The target is dihydrodipicolinate reductase from Pseudomonadota.

Target sequence: MRYSTGFKTLLFASVLFSFPLMSAAQTNEWITEEDRFINLIDGKKLKRFLIELSVQTDGTITGMGAGTDVTGNWNWQDNYFCRNLSWGNRDLGSDCQKVELKDKKLFFTSDRGLGTTAGFTIQEYLP

Starting minibinder sequence: SEADYLIKQMYKDFAEVMKENNTEEQVEDILDDHQNIEKIIQQFMAQIKKAGGANAKQELKDKQRILKVLQKLIRKVEAKLKRLQAQ

Every structure and binding outcome described here comes from computational prediction rather than measurement.

Problem: The starting design is the first baseline. What happens with histidine in place of the binder's Phe14, which grazes target Phe49, and glutamate in place of Asp29, which has no stable target contact?

Solution: Computed binding goes up, and both substitutions enter the baseline. His14 still only grazes Phe49, Glu29 finds no lasting partner, and binder Gln43 stops packing against target Arg90. These contacts do not explain the gain.

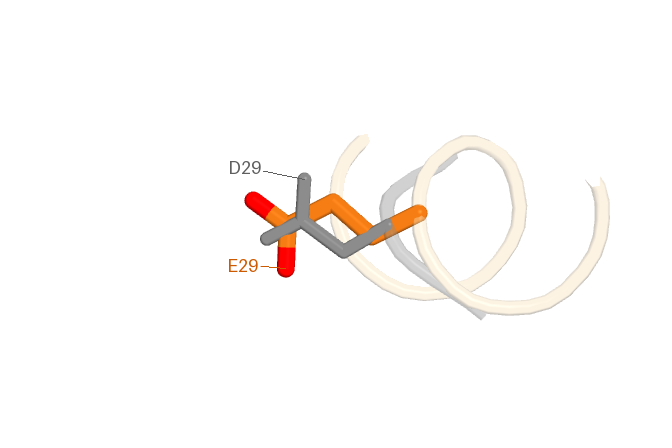
Glutamate (orange) in place of Asp29 (gray), with no target residue, blue in other close-ups, near enough to draw. Only one of the repeated predictions is pictured each time, with dashes for its possible hydrogen bonds; the text follows the consensus of the predictions, so the two can differ.

Problem: Binder Leu6, on the first helix, rests against target Ala66 and Gly67. How does glutamate in place of Leu6 fare?

Solution: It is strongly disfavored by the calculation. Glu6 touches Gly67 and hydrogen-bonds to its backbone, but leaves Ala66, and the binder shifts. A charged group is probably a poor match for this small, nonpolar stretch of loop.

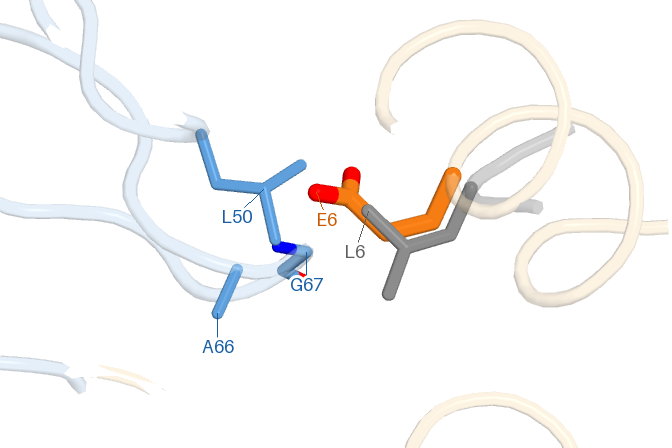
Glutamate in place of Leu6, beside target Leu50, Ala66 and Gly67.

Problem: On the binder's second helix, Ile40 lies against target Trp87, and Gln47 just reaches target Arg90. What follows from valine in place of Ile40 and aspartate in place of Gln47?

Solution: The pair is predicted to boost binding and joins the baseline. Val40 keeps the Trp87 contact, Asp47 forms a salt bridge with Arg90, and binder Gln43 trades its hydrogen bond to that arginine for packing. The new charge pair is a plausible cause, though neither substitution is tested alone.

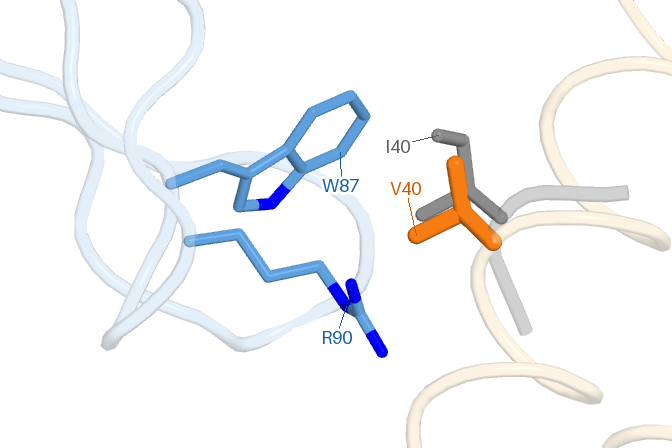
Valine in place of Ile40, near target Trp87 and Arg90.

Problem: Binder Leu6 touches target Ala66 and Gly67, while binder His34 meets target Phe49. What do isoleucine in place of Leu6 and tyrosine in place of His34 do?

Solution: This step comes out behind in the prediction. Tyr34 stays on Phe49, but Ile6 loses Ala66 and the pose changes. Isoleucine branches closer to the backbone and may fit the loop less well, although tyrosine could share the blame.

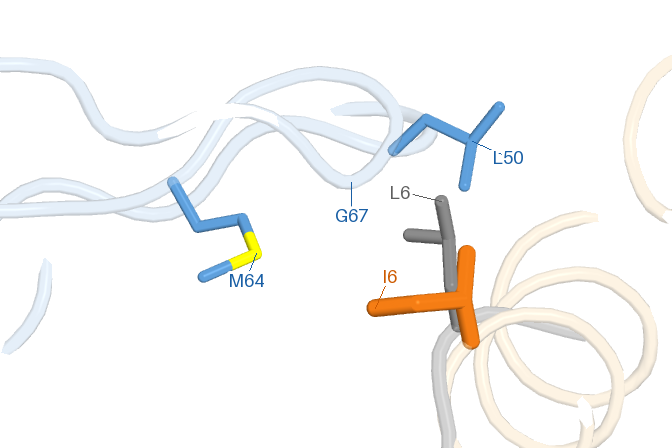
Isoleucine in place of Leu6, near target Leu50, Met64 and Gly67, with the old binder overlaid on the new pose.

Problem: Binder Gln9 and His14 only brush target Leu50 and Phe49, respectively. What is the effect of phenylalanine in place of Gln9 and tryptophan in place of His14?

Solution: Computed binding goes down sharply. Trp14 packs against Phe49, but Phe9 has no steady partner, and the binder moves, taking its Leu6 off target Ala66 and Gly67. The added bulk seems to buy new packing at the expense of the existing fit.

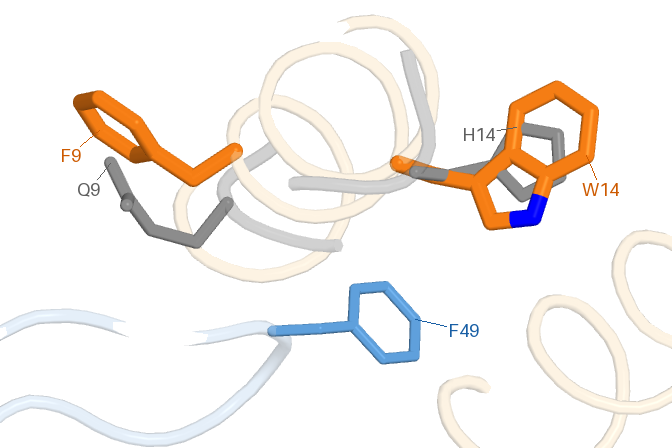
Tryptophan in place of His14 and phenylalanine in place of Gln9, with target Phe49 and the old binder overlaid on the new pose.

Problem: What about phenylalanine in place of Leu6, the binder's contact with target Ala66 and Gly67?

Solution: The calculation disfavors it. Phe6 keeps both contacts and adds target Leu50, so the contacts alone do not account for the decline. Touching more of the target need not mean fitting it better.

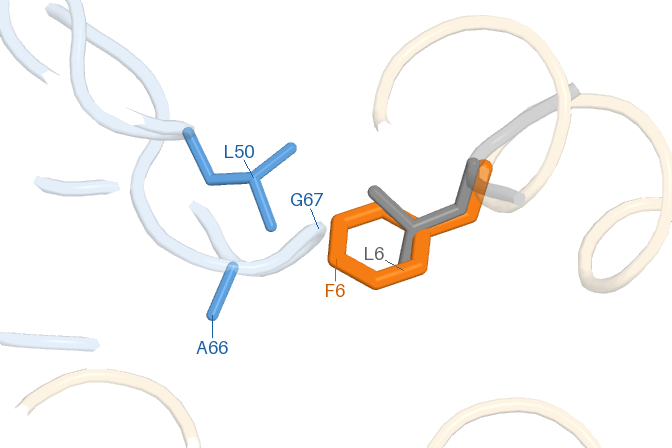
Phenylalanine in place of Leu6, beside target Leu50, Ala66 and Gly67.

Problem: Binder Asp33 forms a salt bridge with target Arg48, and binder Phe44 sits against target Thr68 and Trp87. How does the design respond to asparagine in place of Asp33 and histidine in place of Phe44?

Solution: Together they are predicted to diminish binding. Asn33 touches and hydrogen-bonds to Arg48 but offers no opposite charge, while the smaller, more polar His44 keeps only Thr68. Either the missing salt bridge or the lost aromatic packing could be responsible.

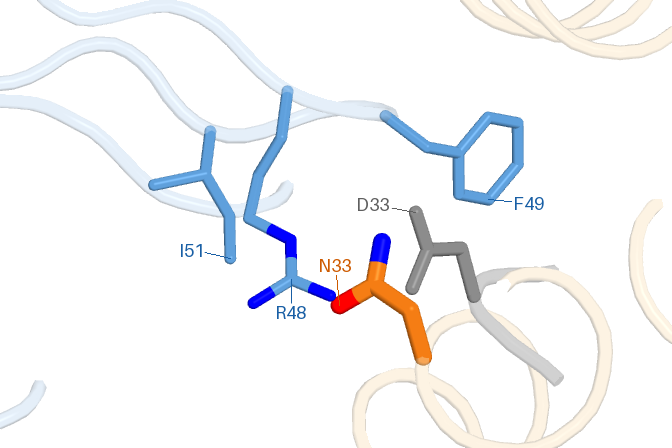
Asparagine in place of Asp33, near target Arg48, Phe49 and Ile51.

Problem: Binder Met10 lies across target Phe49 and Leu50, and binder Asp33 pairs with target Arg48. What comes of phenylalanine in place of Met10 and glutamate in place of Asp33?

Solution: In the prediction, the variant comes out behind. Glu33 preserves the salt bridge, whereas Phe10 retains Leu50 but loses Phe49. A rigid ring may follow this loop less well than flexible methionine, though the step does not separate the substitutions.

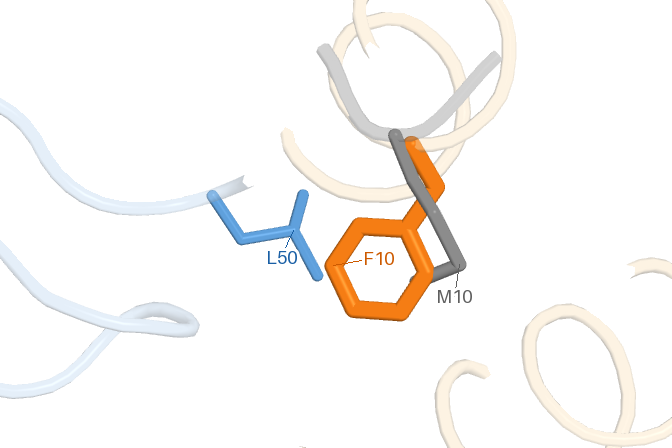
Phenylalanine in place of Met10, by target Leu50, with the old binder overlaid on the new pose.

Problem: Binder Asp13 makes a salt bridge with the target's Lys47, touches its Phe49 and hydrogen-bonds to its Leu50 backbone. What does arginine in place of Asp13 do?

Solution: Computed binding is about unchanged, and the baseline stands. Arg13 keeps only the Phe49 contact and brings a positive charge near Lys47. Elsewhere, binder Glu29 and Asp32 gain salt bridges with target Lys105 and Arg48, respectively, which may compensate.

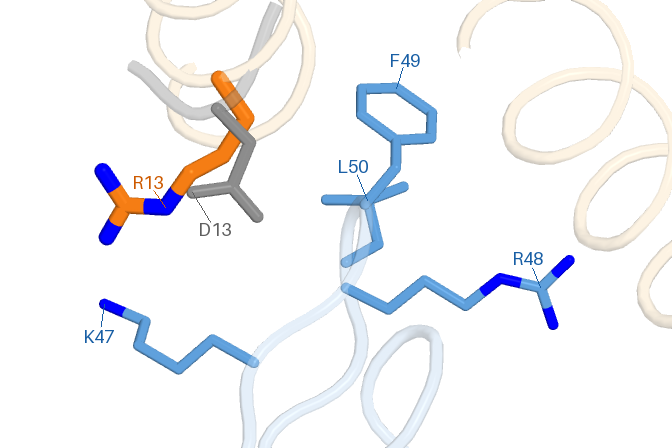
Arginine in place of Asp13, with target Lys47, Arg48, Phe49 and Leu50.

Problem: Binder Val40 leans on target Trp87. How does leucine in place of Val40 compare?

Solution: Leucine is predicted to diminish binding. It still contacts Trp87, so no lost partner explains the result. Perhaps the space beside the ring suits a more compact side chain.

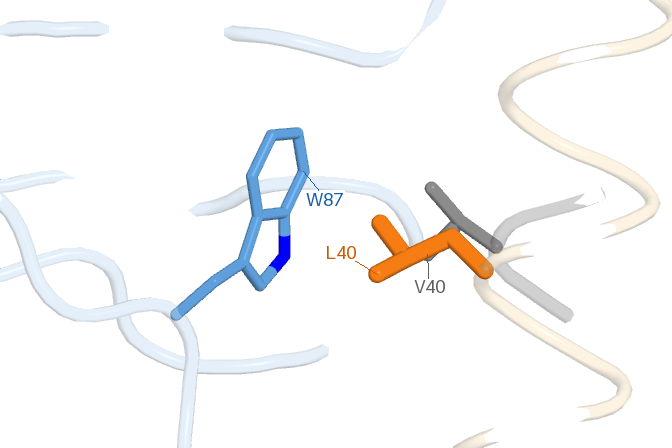
Leucine in place of Val40, next to target Trp87.

Problem: Binder Asp13 engages target Lys47, Phe49 and Leu50, and binder His34 also touches Phe49. What happens with glutamate in place of Asp13 and tyrosine in place of His34?

Solution: The prediction comes out roughly level, so neither is kept from this step. Both positions retain their contacts, Glu13 adds packing against Leu50, and binder Glu29 pairs with target Lys105. However, binder Met10 and Ile37 lose Phe49, so gains and losses may cancel.

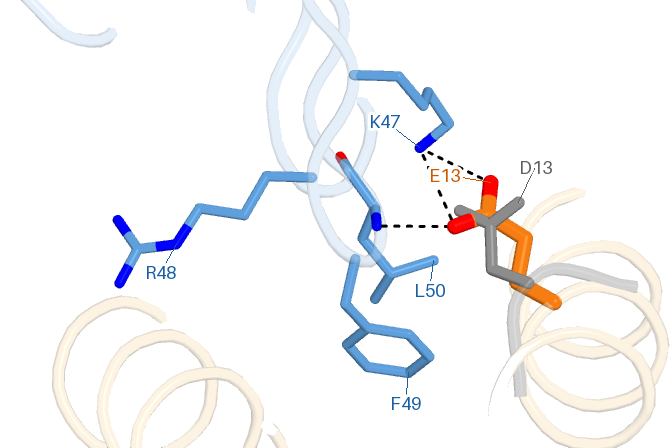
Glutamate in place of Asp13, with target Lys47, Arg48, Phe49 and Leu50.

Problem: Binder Phe44 contacts target Thr68 and Trp87, while Leu70, on the binder's third helix, meets target Phe49. What results from isoleucine in place of Phe44 and phenylalanine in place of Leu70?

Solution: The calculation heavily disfavors the pair. Both keep their partners, and Phe70 also reaches target Leu50, but binder Asp13 loses its hydrogen bond to that residue and binder Ile37 loses its packing there. The new ring may crowd the loop, and isoleucine may cover Trp87 less well.

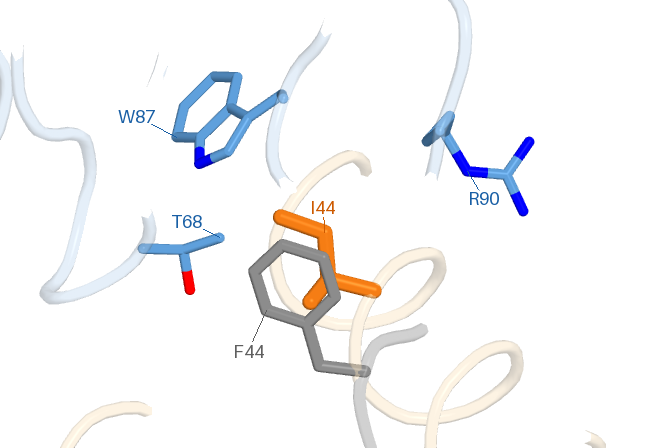
Isoleucine in place of Phe44, near target Thr68, Trp87 and Arg90.

Problem: Binder Gln43 lies along target Arg90. What is the effect of methionine in place of Gln43?

Solution: Predicted binding holds about steady, and the baseline keeps glutamine. Met43 also packs against Arg90, suggesting that this contact does not need a polar tip.

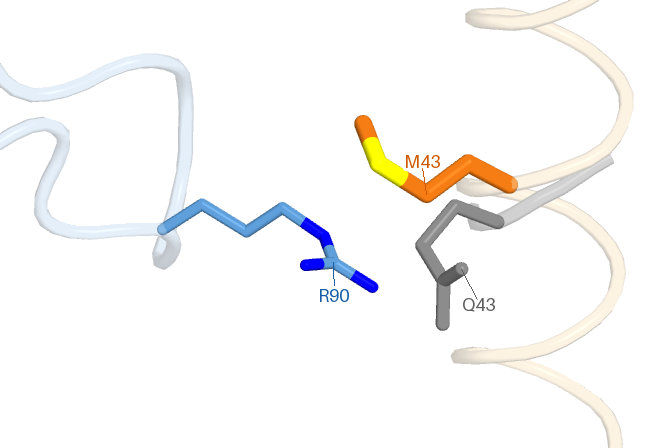
Methionine in place of Gln43, beside target Arg90.

Problem: Binder Asp13 contacts target Lys47, Phe49 and the Leu50 backbone. How does glutamate in place of Asp13 fare on its own?

Solution: It comes out ahead in the prediction and enters the baseline. Glu13 keeps those interactions and adds packing against Leu50, probably helped by its extra methylene group. Binder Glu29 pairs with target Lys105 and binder Asp33 packs against target Arg48, although the binder's Leu6 and Met10 lose target Gly67 and Phe49, respectively. The comparison implies that Tyr34 offsets this benefit when the two are combined.

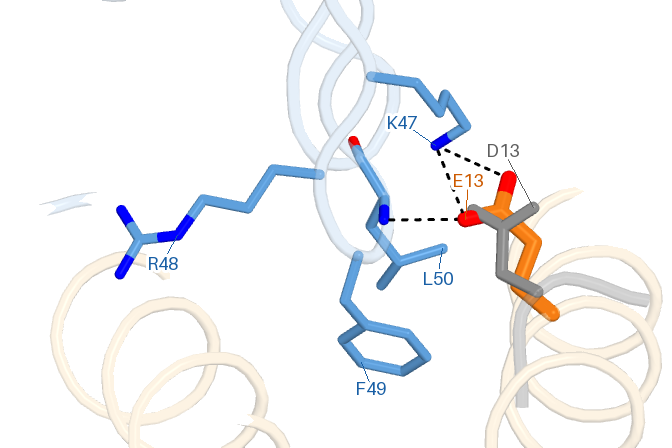
Glutamate in place of Asp13, near target Lys47, Arg48, Phe49 and Leu50.

Problem: Binder Leu6 now touches target Ala66, and binder Glu13 engages target Lys47, Phe49 and Leu50. What follows from methionine in place of Leu6 and tyrosine in place of Glu13?

Solution: Computed binding goes down steeply. The binder repositions, with Met6 reaching target Leu50, Ala66 and Gly67, while Tyr13 keeps only Phe49. Losing glutamate's polar interactions, along with the bridge from binder Glu29 to target Lys105, may outweigh the added packing.

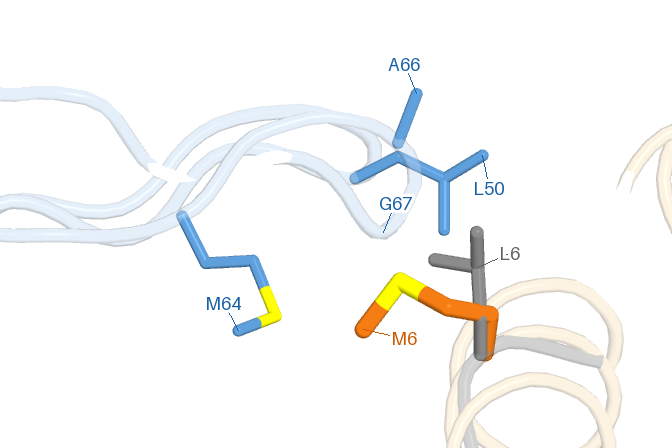
Methionine in place of Leu6, near target Leu50, Met64, Ala66 and Gly67, with the old binder overlaid on the new pose.

Problem: Binder Asp32 has a salt bridge with target Arg48, and binder Val40 touches target Trp87. What do glutamine in place of Asp32 and glutamate in place of Val40 do?

Solution: They are predicted to diminish binding greatly. Gln32 gives up the bridge and merely skims target Thr117, while Glu40 stays on Trp87 and pairs with target Arg90. The new bridge apparently cannot repay the loss at Arg48, the cost of a charge against the tryptophan ring, or both.

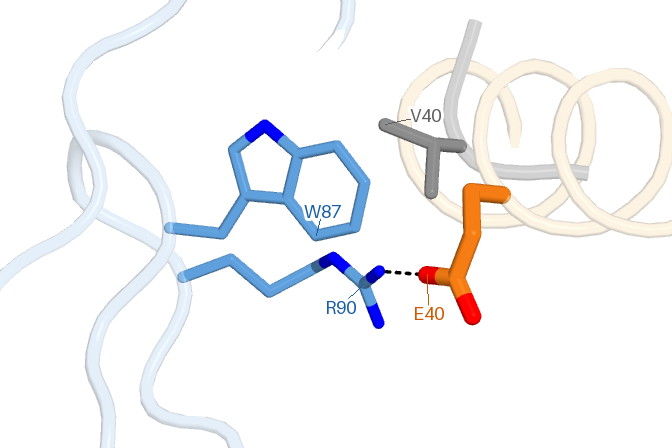
Glutamate in place of Val40, near target Trp87 and Arg90.

Problem: With binder Leu6 on target Ala66 and binder Glu13 on target Lys47, Phe49 and Leu50, what comes of methionine in place of Leu6 and leucine in place of Glu13?

Solution: The variant comes out far behind in the prediction. Met6 touches Leu50 and Ala66, and Leu13 packs against Phe49 and Leu50 without the salt bridge or backbone hydrogen bond. Those losses may matter, but arginine is tolerated at position 13 in an earlier baseline, and Met6, shared with the tyrosine step, could also be at fault.

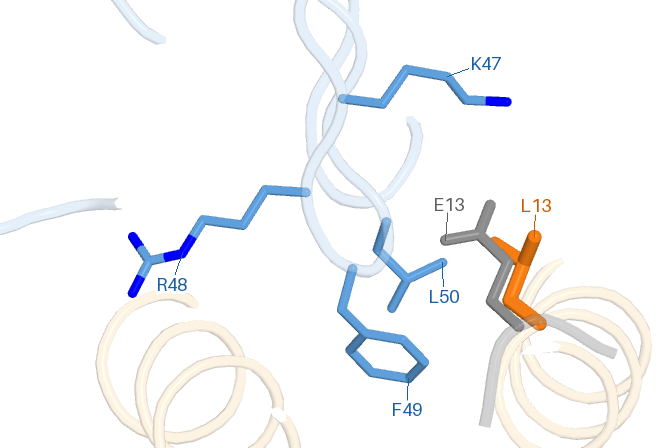
Leucine in place of Glu13, with target Lys47, Arg48, Phe49 and Leu50.

The best design carries Glu13, His14, Glu29, Val40 and Asp47, and the calculation strongly favors it over the start, with a confidently predicted interface.

Final sequence: SEADYLIKQMYKEHAEVMKENNTEEQVEEILDDHQNIEKVIQQFMADIKKAGGANAKQELKDKQRILKVLQKLIRKVEAKLKRLQAQ

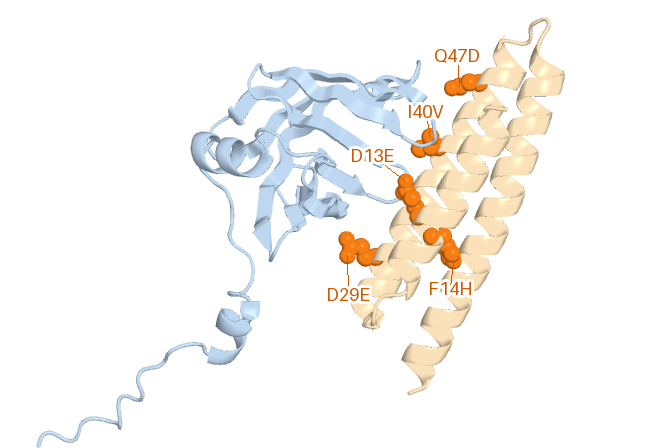
The final complex, with the target pale blue, the binder pale orange and side chains that differ from the start as orange spheres.

The predictions favor a binder that combines close nonpolar packing with acidic partners for the target's basic residues. Binder Met10, His34, Ile37 and Leu70 surround the target's Phe49 and Leu50 loop. Target Ala66 is best served by leucine at binder position 6, among the residues tried, and target Trp87 by compact Val40 and aromatic Phe44.

For the charge pairs, the preferred design sets binder Glu13 against target Lys47, Glu29 against Lys105, Asp32 and Asp33 against Arg48, and Asp47 against Arg90. Glutamate at position 13, which also hydrogen-bonds to the target's Leu50 backbone, has the most direct support. Binder position 43 accepts glutamine or methionine.

The predictions argue against a charge or ring at binder position 6, leucine at 40 and tyrosine at 34. Paired substitutions also caution against bulky rings at 9, 10, 14 and 70, removing the acids at 32 and 33, glutamate at 40, and replacing Phe44. Extra contacts that come with a shifted pose bring no gain in computed binding here.